Scientist: The target is RNA 2',3'-cyclic phosphodiesterase from Planctomycetia, with this sequence: MPRLFTGIPIPSAVAKTLLALVPDSPGLRPVPAGNLHLTLHFLGSVAETQAVTLAAALADIPTPQVSVQLSAGGVFGHKTGSGVLWVGLASSSAVDVLRSLQQQQRSVIERLGLRCEDREWQPHVTVARFQNPDQHLLQQFQNNCRHLSLSTELQSCVLWESQPTLGTSTYLERQRYPFHPQLQ

The starting nanobody, numbered sequentially along its chain, is: QVQLVESGGGSVQAGGSLRLSCAASGSAISEYNMAWFRQAPGKGREGVAVIGVETYTADAVKGRFTISQDNAKNTLYLQMNSLKPEDTAMYYCAAARAVLIGDGFIYEGYFDYWGQGTQVTVSS

In silico complex, binder last:
Amino acid sequence: MPRLFTGIPIPSAVAKTLLALVPDSPGLRPVPAGNLHLTLHFLGSVAETQAVTLAAALADIPTPQVSVQLSAGGVFGHKTGSGVLWVGLASSSAVDVLRSLQQQQRSVIERLGLRCEDREWQPHVTVARFQNPDQHLLQQFQNNCRHLSLSTELQSCVLWESQPTLGTSTYLERQRYPFHPQLQ
Amino acid sequence: QVQLVESGGGSVQAGGSLRLSCAASGSAISEYNMAWFRQAPGKGREGVAVIGVETYTADAVKGRFTISQDNAKNTLYLQMNSLKPEDTAMYYCAAARAVLIGDGFIYEGYFDYWGQGTQVTVSS
């Protein structure tokens, strides 16, 4: 069964700037620049027939192009020592548009009988993974992000399939949903 | 599985200090990210400090509050110095397997186990 998630790709130049914030250490594994994205929903394993139906249904959600501000850095970590470094979004009306997209996708997902994460959506871009890093590396990343203020235009949402590989996840694009240009 | 009971709250004048304790049972606190949260009257609950994957303190209390734990006593602590009237709140101990930390916040949605709270009142 394919493992699916929805998200918004980060433009390559912006992705490279974000990756420069990650301390250079064997304890931190940067995400490849082409894989940086803003996650909307992680769906886990989905039957192929449901995956096809979901891809079609998500196309009905119109979203305008928006610009967001990447700001601040943080940690998501398990007590067992694994986790990720992430970059967040400054609050704005543009982020409210993305929250509406995320909520509309949730409605489609639930209507199809698929499960969503129960926790409130916290928009973030994962930039590195870790296993048992020295805590000072986590604090150094957060300090590197303290004054981060980087604008990016977001132009599409993608339904991806995550394919397990040793060391690095490979993402297969199943469907792309362009955001519509805003008119004056 | 883990049960949490806070103590050490009370009334203190601004500029004073208090030390909160959280006694845990049922599981070892060393198995969790442990945290303190607080809720002022009429406000939402907010994260104060975490000890676990990282030791992290929220911006509002950085430099004044220190989280620590004693695994042998299965007890979490919060040392609160230079107390201000805005620190007046019900303080809660919490435990989680995973935490989301950043942007000056500790996100409460990842915490599955909670104590009943201890009141801290800071007068002018």

Colleague: All structures and effects here are computed, and none has been confirmed by experiment.

Scientist: What does G102Y+D103E+Y107W do in the binder's CDR3?

Colleague: It is predicted to weaken binding. Gly102 only grazes the target, whereas Tyr102 lies against target Ala72 to Gly74, Trp86 and Gly88 and hydrogen-bonds to the Leu89 backbone. The other two edits keep their partners. However, binder Gly52 loses its hydrogen bond to target Gln135, and Leu100 leaves target Gln122, so the added bulk may disturb the fit elsewhere.

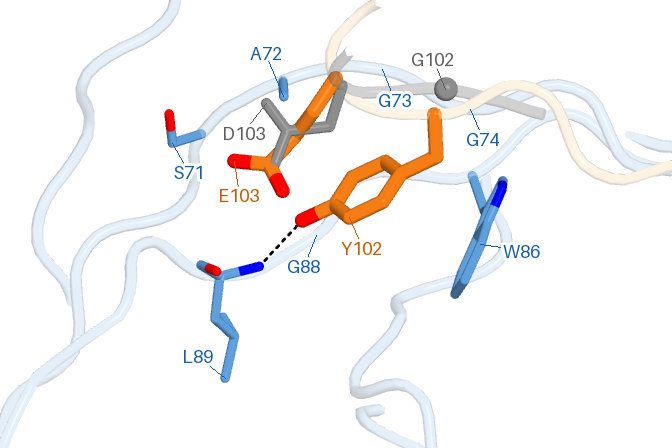
G102Y+D103E near target Ala72, Trp86 and Leu89, with old side chains gray, new ones orange and target residues blue. Each close-up shows one of several predicted models, with close polar atoms joined by dashes; some don't hold up in repeat predictions, and the text doesn't count them.

Scientist: How about L100K+G102M+Y107L?

Colleague: That is predicted to bind far worse, with no reliable placement on the target. The template's Leu100 rests on target Phe76, Trp86 and Gln122, a largely aromatic patch where lysine's charge may be costly.

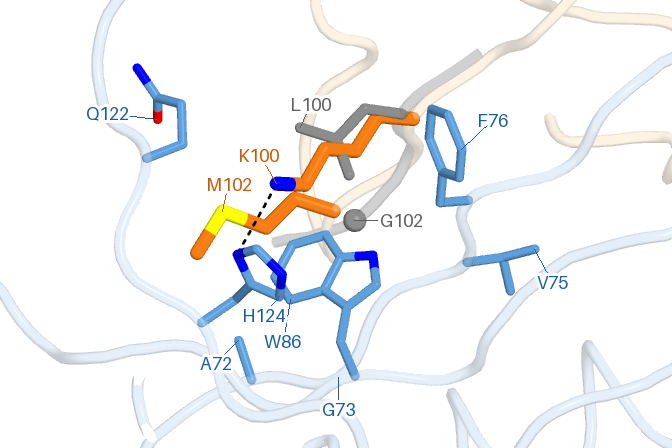
L100K+G102M beside target Phe76, Trp86 and Gln122.

Scientist: And A98G+D103A?

Colleague: The pair is predicted to destabilize the complex greatly, leaving the pose uncertain. Binder Ala98 normally touches target Phe76 and His78, and Asp103 touches target Ala72. Glycine removes a methyl group and may loosen the loop.

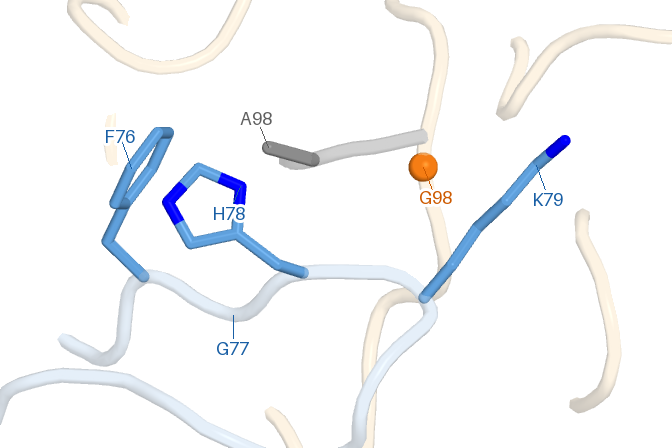
A98G beside target Phe76 and His78.

Scientist: What happens with Y32F+V99P+D103E?

Colleague: Binding is predicted to weaken sharply, and the nanobody docks differently. Its Val99 forms a backbone hydrogen bond with target Gly77, but Pro99 sits on target Thr39 and Phe42 instead. Proline lacks an amide hydrogen, which could break that pairing. Binder residue 32 also loses its light touch on target Lys79, and 103 leaves target Ala72.

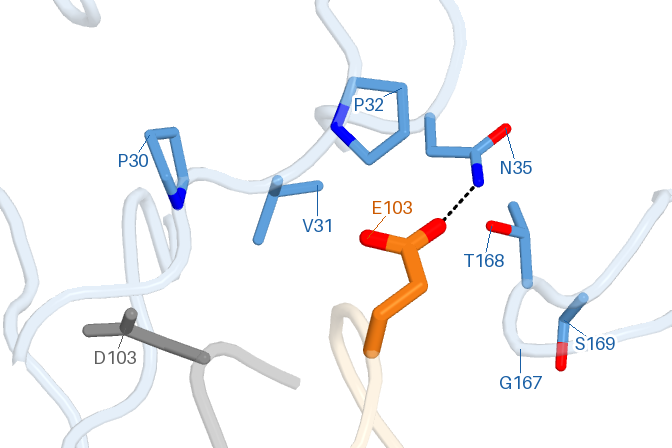
D103E near target Val31, Asn35 and Thr168, with the template overlaid on the variant's pose.

Scientist: What about N33E+I101Y?

Colleague: It is predicted to bind much worse, and no dependable pose emerges. Asn33 in CDR1 contacts target Lys79, so glutamate looks complementary. But binder Ile101 pairs its backbone with target Val75, and a large ring may not fit there.

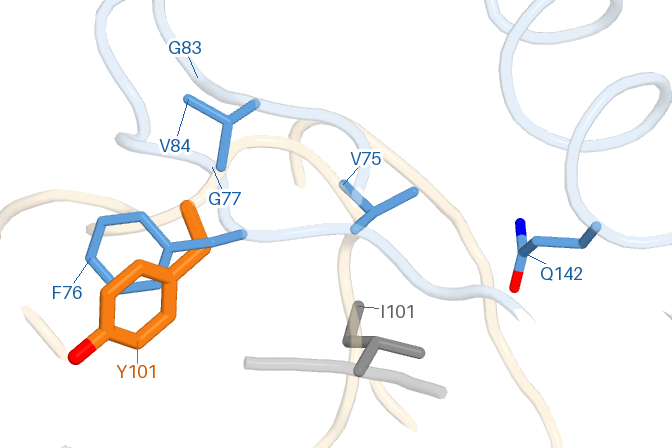
I101Y near target Val75 and Gln142, overlaid on the template's pose.

Scientist: How does V53L+E54Y+I101D fare?

Colleague: It is predicted to weaken binding severely, with no clear docking. In the template's CDR2, Val53 nestles against target Gly77 and Phe130, while Glu54 touches target Leu138 and hydrogen-bonds to Gln142. Larger residues could crowd these, and aspartate puts a charge at the binder's backbone pairing with Val75.

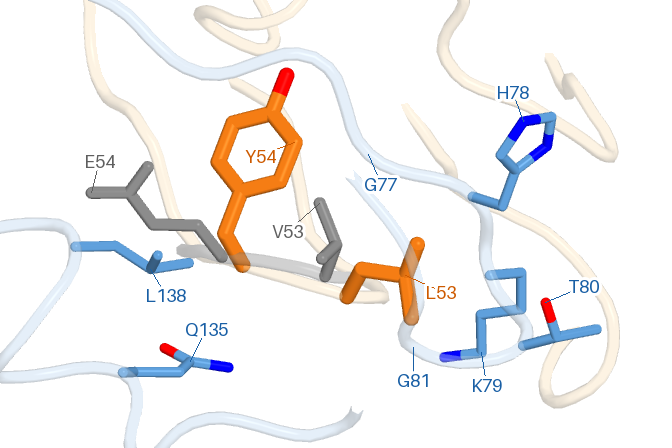
V53L+E54Y near target Gly77, Gln135 and Leu138, overlaid on the template's pose.

Scientist: And Y56F+L100E?

Colleague: The complex is predicted to be far less stable, its geometry unresolved. Binder Tyr56, which lies against target Gln142, loses only a hydroxyl. The likelier cost is a charge beside target Phe76 and Trp86, negative this time.

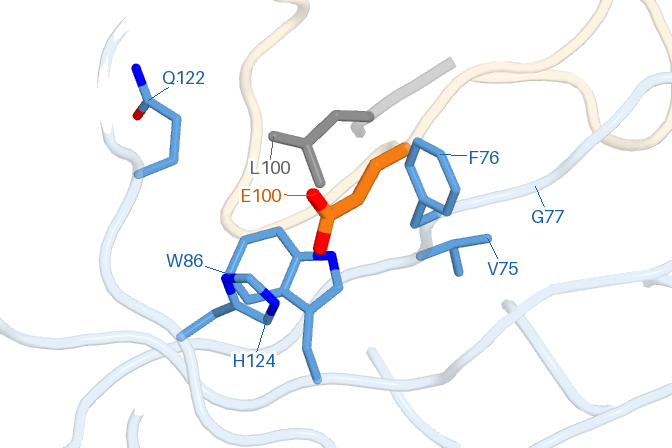
L100E near target Phe76 and Trp86, overlaid on the template's pose.

Scientist: What comes of R97H+I101L+Y110Q?

Colleague: This step is predicted to bind far worse and gives no trustworthy pose. Binder Arg97 and Ile101 bond to target Lys79 and Val75 through their backbones, which in principle they still could. Tyr110, though, covers target Phe76 and Arg119 with a flat ring that glutamine may replace poorly.

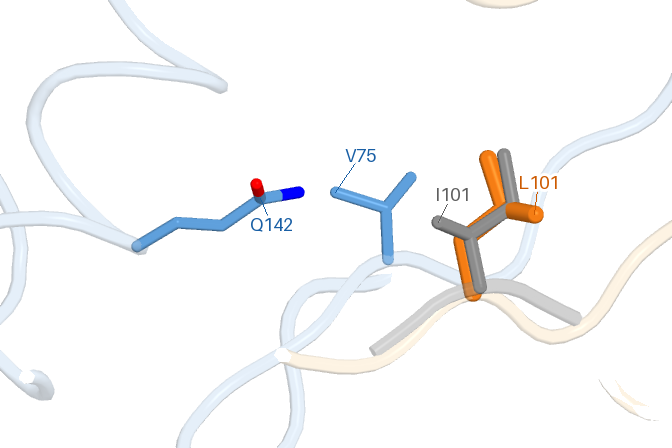
I101L beside target Val75 and Gln142.

Scientist: What about L100S+I101L?

Colleague: It is predicted to destabilize the complex heavily, again without a reliable pose. Serine offers the target's aromatic patch little to rest on. Leucine at binder position 101 also lacks isoleucine's branch next to the backbone, a feature that favors extended strands.

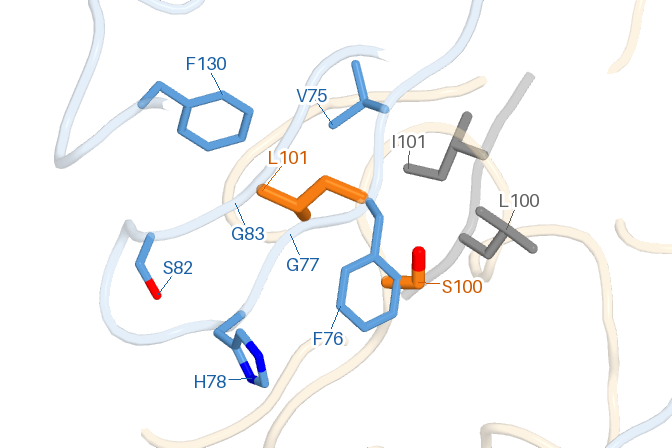
L100S+I101L near target Val75, Phe76 and Gly77, overlaid on the template's pose.

Scientist: How does E31I+L100I+G102V turn out?

Colleague: Binding is predicted to be much weaker. Binder Ile100 keeps target Phe76 and Trp86 but misses Gln122, Val102 presses on target Gly74 and Trp86, and residue 31 still only brushes target Lys79. Binder Ile29 gains a hydrogen bond to Lys79 and Asp112 a salt bridge with target Arg119, while Gly52 loses its bond to Gln135. These mixed changes don't explain so large a drop.

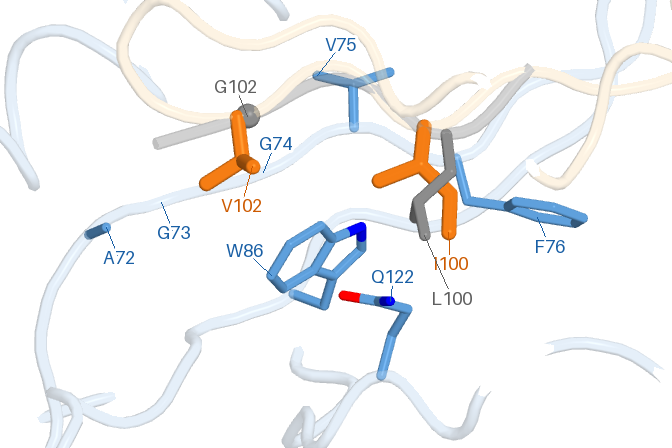
L100I+G102V beside target Gly74, Phe76 and Trp86.

Scientist: And T55E+Y56G in CDR2?

Colleague: They are predicted to weaken binding greatly, leaving no convincing placement. Binder Thr55 has a backbone hydrogen bond with target Gln135, and Tyr56 leans on target Gln142. Removing the ring and adding flexibility may undo the grip on that helix.

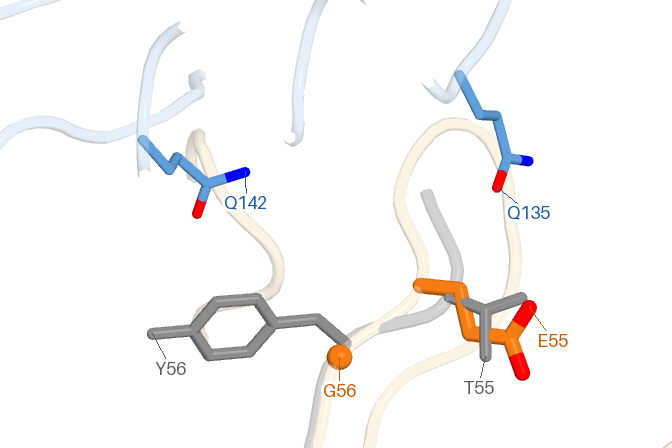
T55E+Y56G near target Gln135 and Gln142, overlaid on the template's pose.

Scientist: What does E31D+D103E do?

Colleague: It is predicted to strengthen binding, and both edits enter the template. Binder Asp31 only skims target Lys79, as glutamate did. Glu103 keeps target Ala72 and now reaches Arg146, so its extra length, near a positive charge, may help. D103E also appeared in two losing steps, so any benefit seems to depend on context.

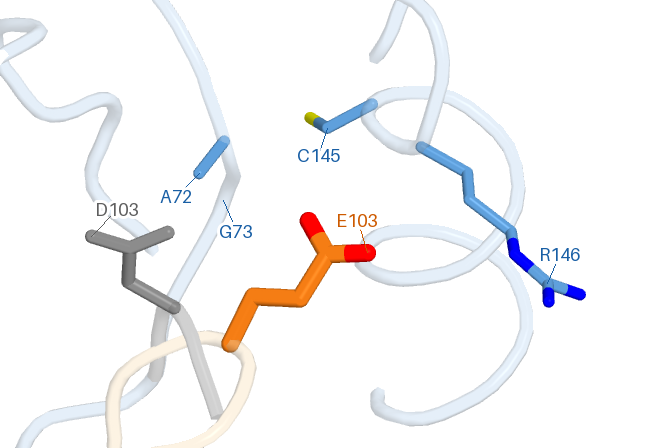
D103E beside target Ala72 and Arg146.

Scientist: How about A98L+I101L?

Colleague: Against the new template, it is predicted to bind far worse. Binder Leu98 adds target Gly77 to Phe76 and His78, and Leu101 keeps the backbone bond to target Val75. No lost contact accounts for this, though crowding or strand strain might.

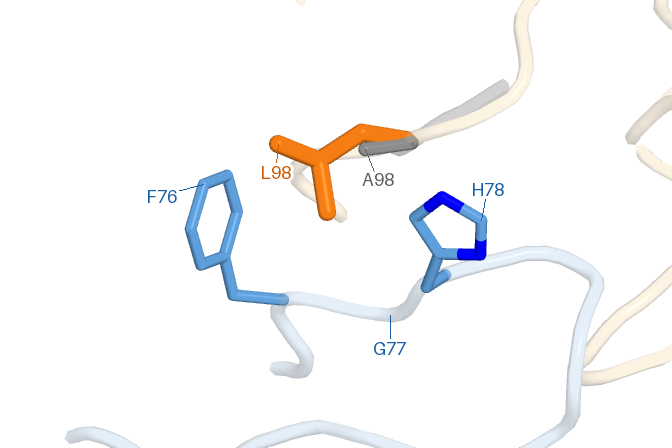
A98L beside target Phe76, Gly77 and His78.

Scientist: And Y32L+A98Q+I101S?

Colleague: That set is predicted to destabilize the complex severely, with the pose undetermined. Binder Tyr32 has only a marginal contact with target Lys79. More suspect are a long polar side chain in Ala98's place by target Phe76, and the loss of branching opposite target Val75.

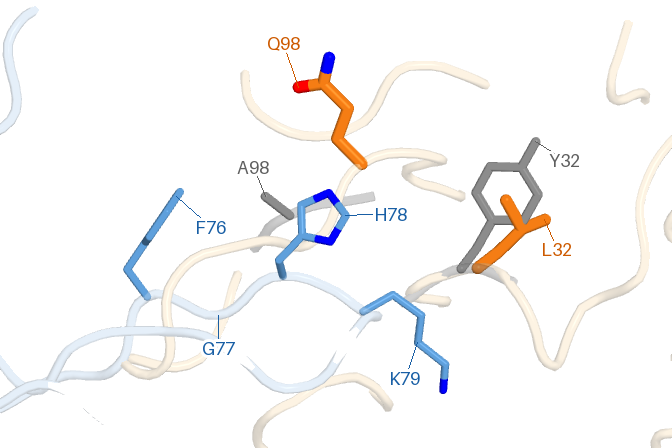
A98Q+Y32L near target Phe76, His78 and Lys79, overlaid on the template's pose.

Scientist: What follows from E103M+Y107F+Y110I?

Colleague: Much weaker binding is predicted. Binder Met103 trades target Arg146 for Trp86, Phe107 no longer holds target Gln122, and Ile110 keeps target Phe76 but loses Arg119. Binder Gly52 also drops its bond to Gln135. The two tyrosines may suit these polar partners because they combine a ring with a hydroxyl.

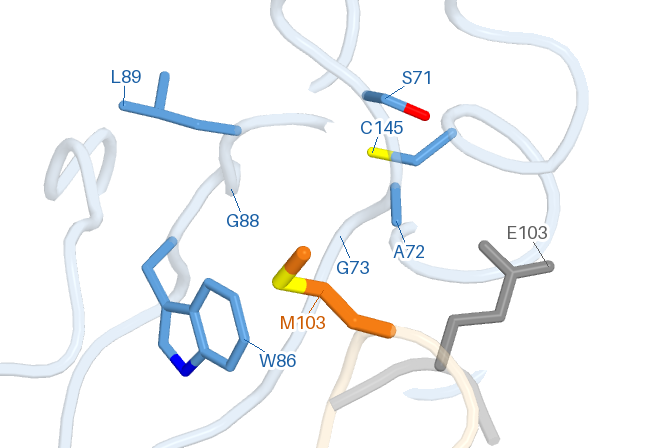
E103M beside target Ala72 and Trp86.

Scientist: What about R97S+L100M+I101V?

Colleague: It is predicted to stabilize the complex, so all three edits join the template. Binder Ser97 and Val101 preserve the backbone bonds to target Lys79 and Val75. Met100 gives up target Phe76, keeps Trp86 and Gln122, and reaches His124. Binder Glu103 shifts from Arg146 to Trp86, and Tyr56 gains contact with Gln142.

Flexible methionine may fit the patch better, valine retains the strand-favoring branch, and serine removes a positive charge near target Lys79. None can be credited separately.

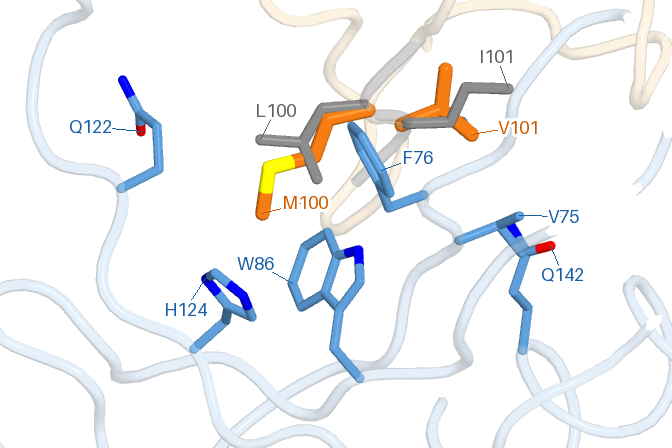
L100M+I101V beside target Val75, Trp86, Gln122 and His124.

Scientist: And G52P+M100I?

Colleague: This is predicted to bind far worse, with no credible pose, so the template stays. Proline could distort the binder backbone where Gly52 bonds to target Gln135, and the shorter isoleucine may not match methionine's reach to target His124.

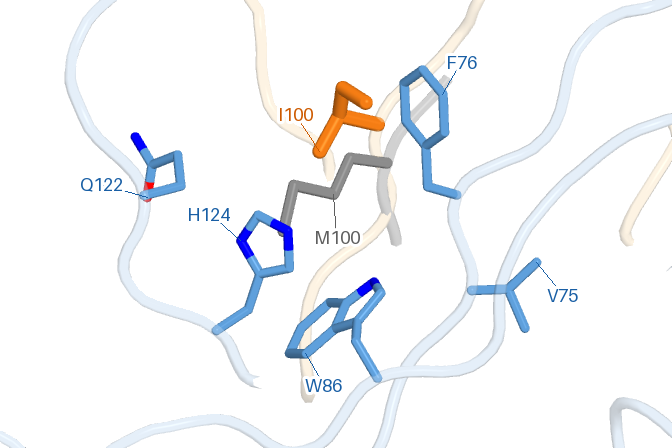
M100I near target Trp86, Gln122 and His124, overlaid on the template's pose.

Scientist: Which design comes out best overall?

Colleague: The one carrying E31D+R97S+L100M+I101V+D103E. It has a confidently modelled interface and is predicted to bind far better than the start: QVQLVESGGGSVQAGGSLRLSCAASGSAISDYNMAWFRQAPGKGREGVAVIGVETYTADAVKGRFTISQDNAKNTLYLQMNSLKPEDTAMYYCAAASAVMVGEGFIYEGYFDYWGQGTQVTVSS

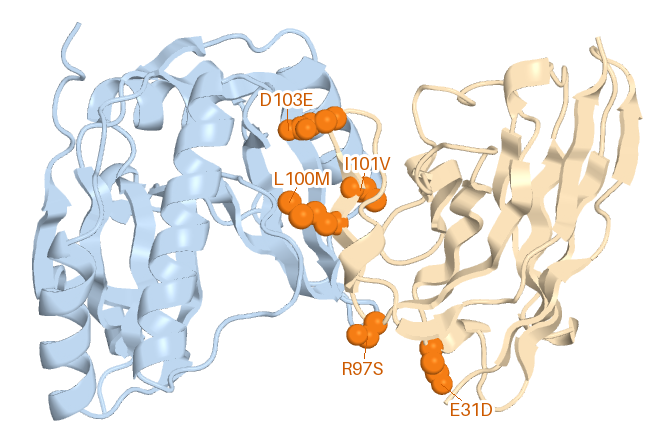
The final complex, with the target pale blue, the binder pale orange and side chains differing from the start as orange spheres.

Scientist: So what does this target want from a binder?

Colleague: The predictions favor an extended CDR3 whose residues 97, 99 and 101 pair backbones with target Lys79, Gly77 and Val75. Along it, they favor alanine at 98, a flexible nonpolar side chain such as methionine at 100 against target Trp86, branched valine or isoleucine at 101, glycine at 102 and glutamate at 103. Binder Tyr107 and Tyr110 cover target Gln122, Phe76 and Arg119. CDR2 supplies a second hold, with backbone bonds from Gly52, Val53 and Thr55 to target Gln135, and Tyr56 against Gln142.

Since every step combines edits, the cautions are inferences. The predictions disfavor proline at binder positions 52 and 99, charge, serine or isoleucine at 100, leucine at 101, added bulk at 98 or 102, and replacing the interface tyrosines. Extra contacts alone do not bring better predicted binding.